# Exploring side-chain replacements in a nanobody against desulfoferrodoxin

The target is desulfoferrodoxin from Oscillospiraceae: MRQTKESLQFLTSDQCPGFAIVPWGLDAPLMCCGQQLQKLVPGQVDAAVEKHQPVVLRQDDTVTVEVGQNHHPMGEEHLIDWVFLQTDCGGHYHLLTAQSQPVCQFVLAPGESPVAVYAHCNLHGLWRQDI

The starting nanobody, numbered sequentially along its chain: QVQLQESGGGLVQAGGSLRLSCAASGRTSSILSMGWFRQAPGKEREFVAAVYVLTGYTYNADSVKGRFTISRDNAKNTVSLQMNSLKPEDTAVYYCAATDNPTFPEENYDYWGQGTQVTVSS

Predicted complex (target, then binder):
């Protein structure tokens, strides 16, 4: 089975904790706990954009992310739990906890170009900012 | 390395105002947040205010909320603290601080200035 019809996907389940990063799409479902994982779609959940839309700046080899223009709350029950930087040759992820602010930095390799930043809220889903 | 230099401290009467300034130099592109802490004689250093450099989002300690305003000028890598309605209990050495790691406002700042004395007379 060899299909490259889709690009980067993030999958999750309301039945199992965790998520999956799929660098390119699959033609078959991924299963967890007997249930099919669901694709996260950026911006699908109707929630405060000013708290969820990543703000991104590249300076030299550094990409800085703050989520969002008004910082998202960071608590054990409601937080930004991860940020993913997609580049032209791969990606970087950064896990966050309730003990951090909703901010992070990534360092690019020589020649590596950033493409998009994804941020995930455990209650309000996936959000994307193109670079 | 990042170096921080404070200015603007001094003597002021209660009810007055003072503006502190802090300039960052060195490898400033990695700075995520700048802020102010203070230490009164015989007390532990305490958080006053912080600003995140990309969004400008700010945090203030409850003790200064409504009286102190932190602001930044990214073009000059400068952060300022406007202190209004000053009280004698605001008397302290004020320290500028910066960090290149995600932190809570009251923890783990990596770079520190030498401090500037603020004295509020009654």

All structures and binding effects described here are predicted by computation; none is measured in a laboratory.

## L54I/Y57I/P102R

What does L54I/Y57I/P102R do to the starting design? It gives a far poorer predicted binder, which is set aside.

Originally, L54 in the binder's CDR2 loop lies against target strand residues V55, V56, L57, T64 and E66. Binder Y57 meets target N70 and H71, and P102 in CDR3 meets target V103. The mutant cannot be placed reliably on the target, so its contacts cannot show which replacement is responsible.

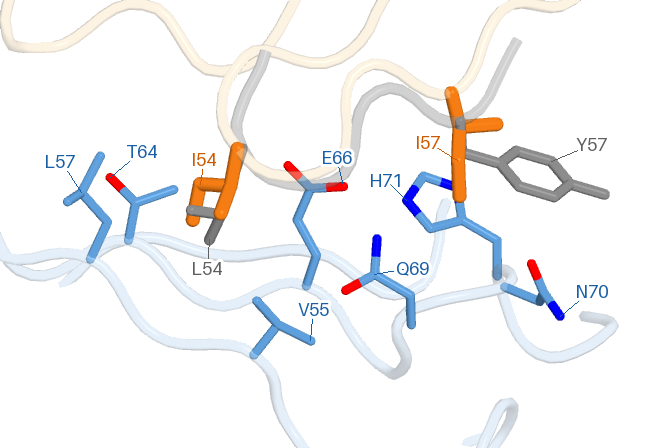
L54I and Y57I near target V55, L57, T64, E66, N70 and H71, with old side chains gray, new ones orange and target residues blue. Here and below, any dashes link polar atoms that lie close in one sampled model; a bond that most other predictions lack is treated as absent in the text.

## Y52L/L54Y

What if tyrosine and leucine trade places in CDR2, as Y52L/L54Y? The modelled interface deteriorates sharply, and the starting design stays.

Binder Y52 rests against target E66, H71, Q101 and V103, whereas the mutant has no dependable binding position. Leucine may cover that patch less well than a flat ring, and tyrosine may be too bulky at 54.

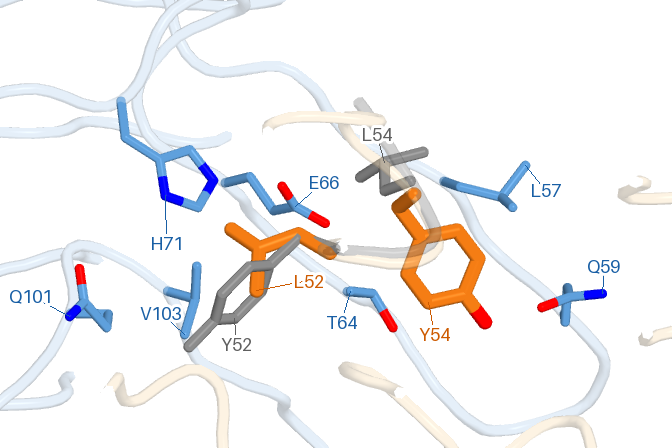
Y52L and L54Y, overlaid on the earlier pose, near target L57, T64, E66, H71, Q101 and V103.

## S29R/Y52F/P102T

How does S29R/Y52F/P102T fare? It is a better predicted binder and becomes the best design so far.

Binder F52 keeps the tyrosine's packing partners, suggesting that the hydroxyl is dispensable. Residue 102 moves from target V103 to Q105, while R29 in CDR1, like the serine, only grazes the target. Binder Y59 loses its hydrogen bond to target Q101, and binder F104 leaves target Q99. These contacts do not readily explain the gain.

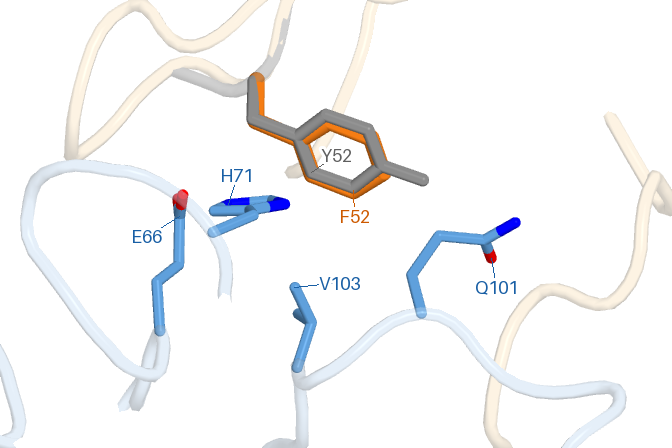
Y52F beside target E66, H71, Q101 and V103.

## L32I/F52L/T55R

Does L32I/F52L/T55R help or hurt? Predicted binding is much poorer, and the replacements are dropped.

Beforehand, binder L32 touches target T64 and Q105, while binder T55 fits against target V55, E66 and Q69, hydrogen-bonding to E66 and Q69. No convincing complex emerges for the mutant. A long arginine may not fit threonine's niche, and position 52 also loses its ring.

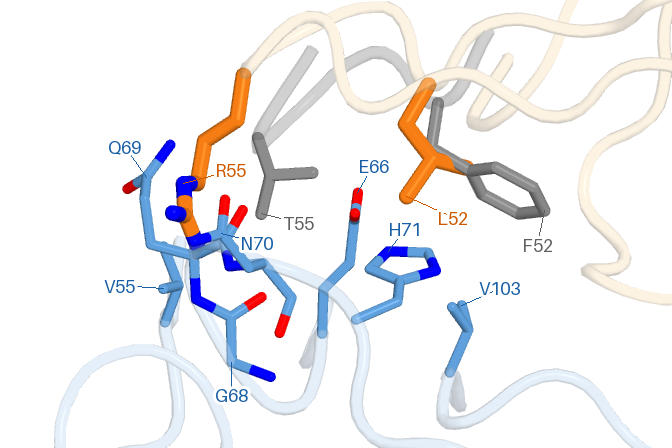
T55R and F52L, overlaid on the earlier pose, near target V55, E66, Q69, H71 and V103.

## F52L/F104D

What happens with F52L/F104D? This mutant is a far poorer predicted binder and is discarded.

Binder F52 and F104 both lean on target Q101, with F104 also reaching target S100. Without these rings, the nanobody's placement is uncertain. Lost aromatic packing is a plausible cause, perhaps compounded by the cost of shielding a charged aspartate from water.

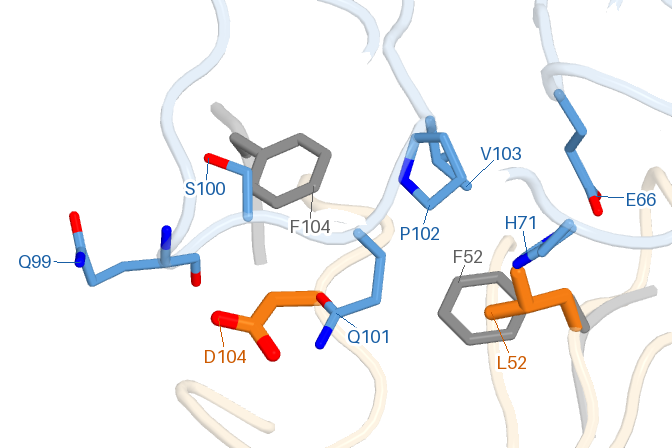
F52L and F104D, overlaid on the earlier pose, near target E66, H71, S100, Q101 and V103.

## S30Y/V53F/L54V

Where does S30Y/V53F/L54V lead? The modelled interface improves, and all three replacements carry forward.

Binder S30 only brushes target Q105, but Y30 lies against target Q59 and hydrogen-bonds to D60. The smaller V54 gives up target V56 yet keeps leucine's other contacts, including the backbone hydrogen bond to target E66. Position 53 remains peripheral. Hydrogen bonds also appear from binder R29 to target Q59, and from binder T55 to target E66 and H71, so the benefit may be shared between loops.

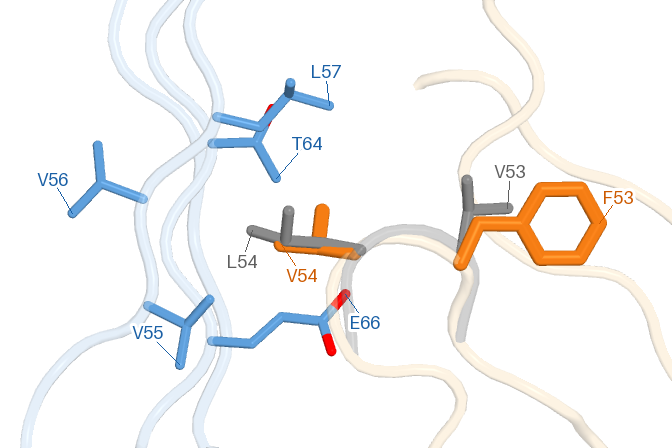
L54V and V53F near target V55, V56, L57, T64 and E66.

## D100K/T102P

What comes of D100K/T102P in CDR3? The result is a better predicted binder, now the best design so far.

The nanobody shifts on the target. Where T102 makes only glancing contact, P102 nestles against target Q101 and V103 and forms a backbone-to-backbone hydrogen bond with Q101. Proline's rigidity may help hold the loop there. Binder D100 skims target Q105, and K100 has no lasting partner.

Meanwhile, binder R29 trades its bond to target Q59 for a salt bridge with D61, packing against T62 and a backbone hydrogen bond to Q105. These gains may outweigh binder L32 leaving target T64 and binder T55 losing its bond to target H71.

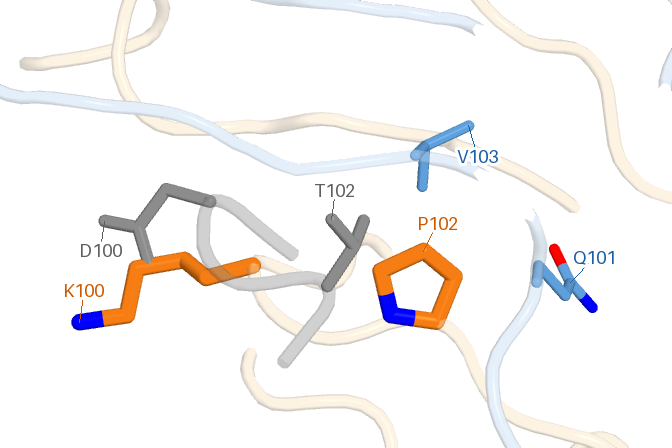
T102P and D100K near target Q101 and V103, with the old binder overlaid on the new pose.

## F53W/Y57W

How do the larger rings of F53W/Y57W perform? Predicted binding is essentially unchanged, and neither is kept.

Either ring at binder position 53 scarcely reaches target E66, and W57 meets target N70 and H71 as tyrosine does. The added bulk finds no new partners, while binder Y59 loses its hold on target H71.

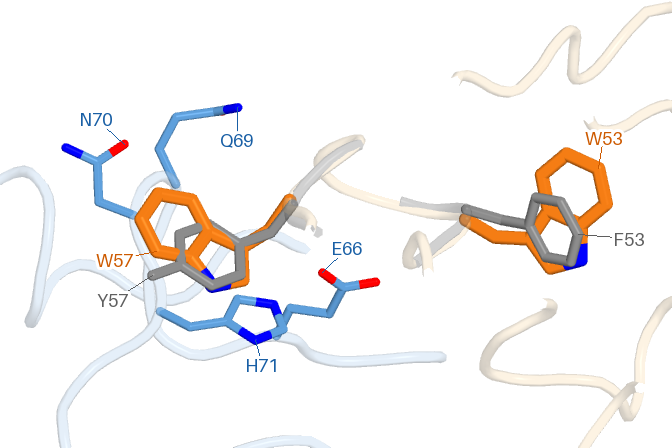
Y57W and F53W near target E66, Q69, N70 and H71.

## Y30F/F52M/F104P

What is the effect of Y30F/F52M/F104P? The modelled interface deteriorates greatly, so the best design so far stands.

Binder F30 retains Y30's current partner, target T62, but M52 no longer reaches target V103. Binder F104 sits against target M74, S100 and Q101, with a backbone hydrogen bond to Q99; P104 keeps only faint contact. Proline lacks both an aromatic ring and a backbone NH, which may explain part of the loss.

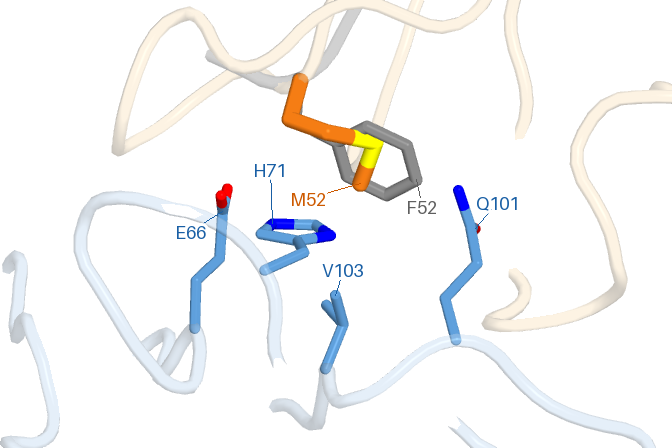
F52M beside target E66, H71, Q101 and V103.

## R29S/V54I

How does R29S/V54I compare? It is a poorer predicted binder and is not adopted.

Binder I54 preserves valine's contacts. S29, however, exchanges arginine's links to target D61, T62 and Q105 for a backbone hydrogen bond to Q59. Binder Y30 moves to target Q59 and D60, and binder L32 leaves target C104 and Q105. The lost salt bridge and rearranged CDR1 seem the likelier cause.

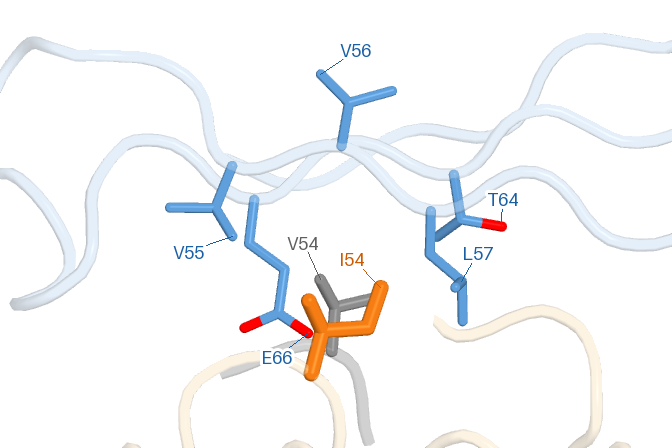
V54I beside target V55, V56, L57, T64 and E66.

## R29Y/Y30T/T55F

What follows from R29Y/Y30T/T55F? Predicted binding becomes far poorer, and the mutant is left behind.

No reliable binding position is found. Tyrosine cannot reproduce binder R29's salt bridge with target D61, threonine offers target T62 less surface, and phenylalanine lacks the hydroxyl that binder T55 presents to target E66. Any of these could contribute.

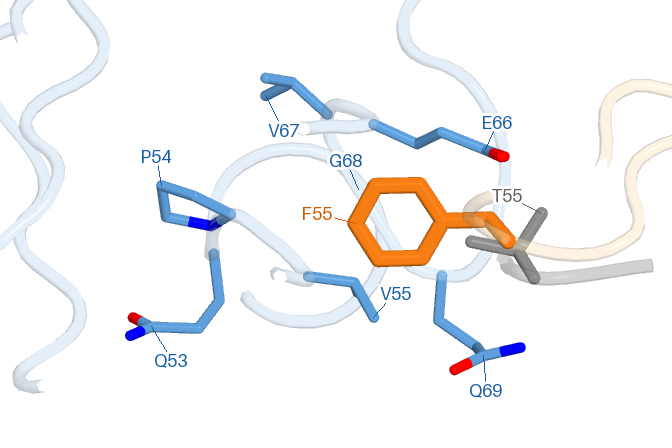
T55F, overlaid on the earlier pose, near target V55, E66, G68 and Q69.

## L32Q/V54Q

How does the design respond to L32Q/V54Q? Its modelled interface deteriorates severely, and both glutamines are rejected.

Binder L32 covers target C104 and Q105, and binder V54 covers target V55, L57, T64 and E66. The mutant's orientation is unresolved. Burying polar amides without hydrogen-bond partners is costly, which probably matters beside the target's hydrophobic V55 and L57.

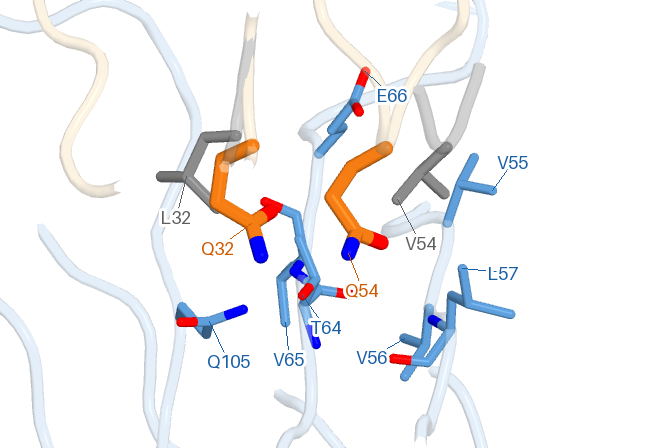
V54Q and L32Q, overlaid on the earlier pose, near target V55, L57, T64, E66 and Q105.

## V54G/F104Y/E106Q

What does V54G/F104Y/E106Q produce? A poorer predicted binder results, leaving the best design so far in place.

Binder G54 and Y104 keep their backbone hydrogen bonds, to target E66 and Q99 respectively, but lose their packing. Binder T103 also loses its backbone bond to target Q101, while position 106 stays marginal. Backbone bonds alone apparently cannot make up for lost side-chain contact.

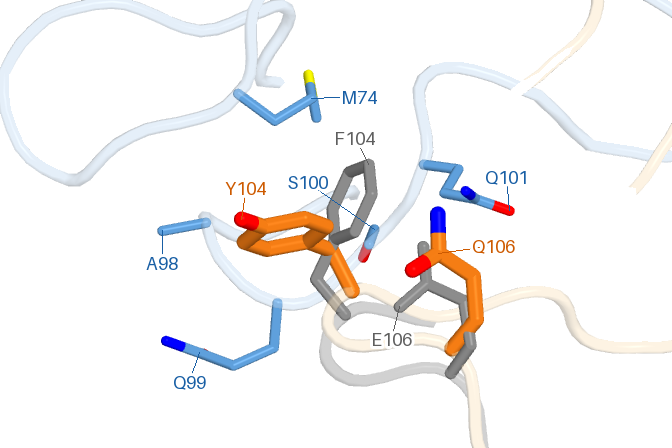
F104Y and E106Q near target M74, A98, Q99, S100 and Q101.

## Y30F/F52Y/F104W

Do the aromatic exchanges Y30F/F52Y/F104W help or hurt? The modelled interface deteriorates, and none is retained.

Binder positions 30 and 52 keep their partners. W104 packs against target Q99 instead of S100 and adds a hydrogen bond to the backbone of target A98. However, binder T103 loses its bond to target Q101, and binder L32 moves from target C104 to V103. The larger ring may disturb CDR3, though the contacts leave the cause open.

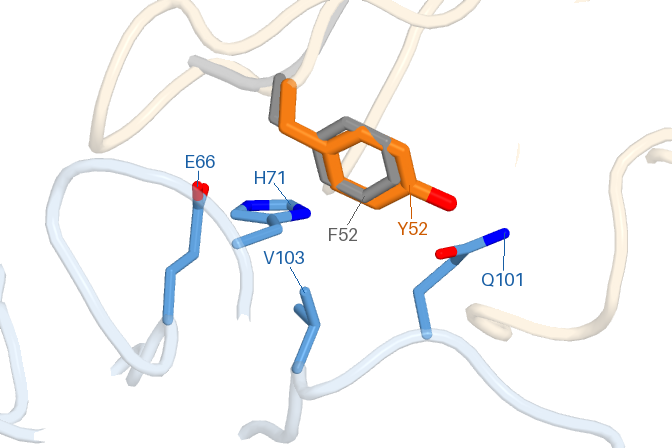
F52Y beside target E66, H71, Q101 and V103.

## V54P/T55D/Y57W

What about V54P/T55D/Y57W? It is a much poorer predicted binder and is not carried forward.

Binder V54 and T55 both hydrogen-bond to target E66, but the mutant yields no trustworthy complex. Proline removes a backbone donor, and aspartate may repel that glutamate. Y57W, tolerated earlier alongside F53W, is a less likely culprit.

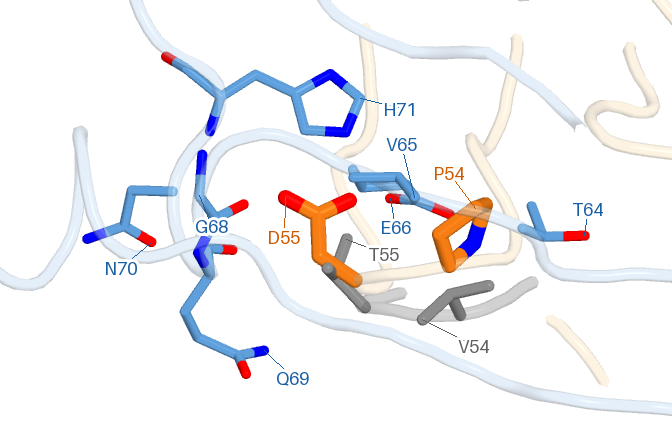
T55D and V54P, overlaid on the earlier pose, near target T64, E66, Q69, N70 and H71.

## The resulting design and what the target favors

The best design overall is S29R/S30Y/Y52F/V53F/L54V/D100K, with the original proline restored at 102. It is a far better predicted binder than the start, with a confidently modelled interface.

Its sequence is: QVQLQESGGGLVQAGGSLRLSCAASGRTRYILSMGWFRQAPGKEREFVAAVFFVTGYTYNADSVKGRFTISRDNAKNTVSLQMNSLKPEDTAVYYCAATKNPTFPEENYDYWGQGTQVTVSS

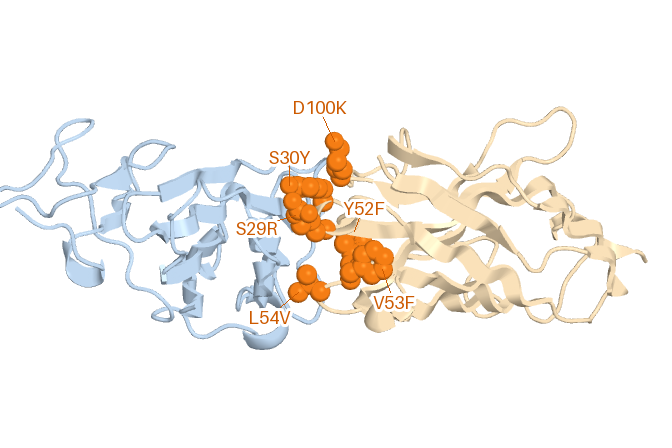
The final complex, with the target pale blue, the binder pale orange and side chains that differ from the start as orange spheres.

Because replacements always come in groups, preferences at single positions are inferences. In CDR1, the predictions favor arginine at 29 to pair with target D61, tyrosine at 30 against target T62, and leucine at 32 against target C104 and Q105.

In CDR2, they favor phenylalanine at 52 over target E66, H71, Q101 and V103, and a compact hydrophobic residue such as valine at 54, beside target V55 and L57. Binder T55 supplies hydrogen bonds to target E66 and Q69, while rings at 57 and 59 meet target H71. In CDR3, P102, T103 and F104 form backbone hydrogen bonds to the target's Q99–Q101 loop, with the phenylalanine also reaching target M74.

The predictions disfavor designs that remove the salt bridge at binder position 29, lose the ring at 52 or 104, place glutamine at 32 or 54, put glycine, proline or tyrosine at 54, or bring bulk or charge to 55.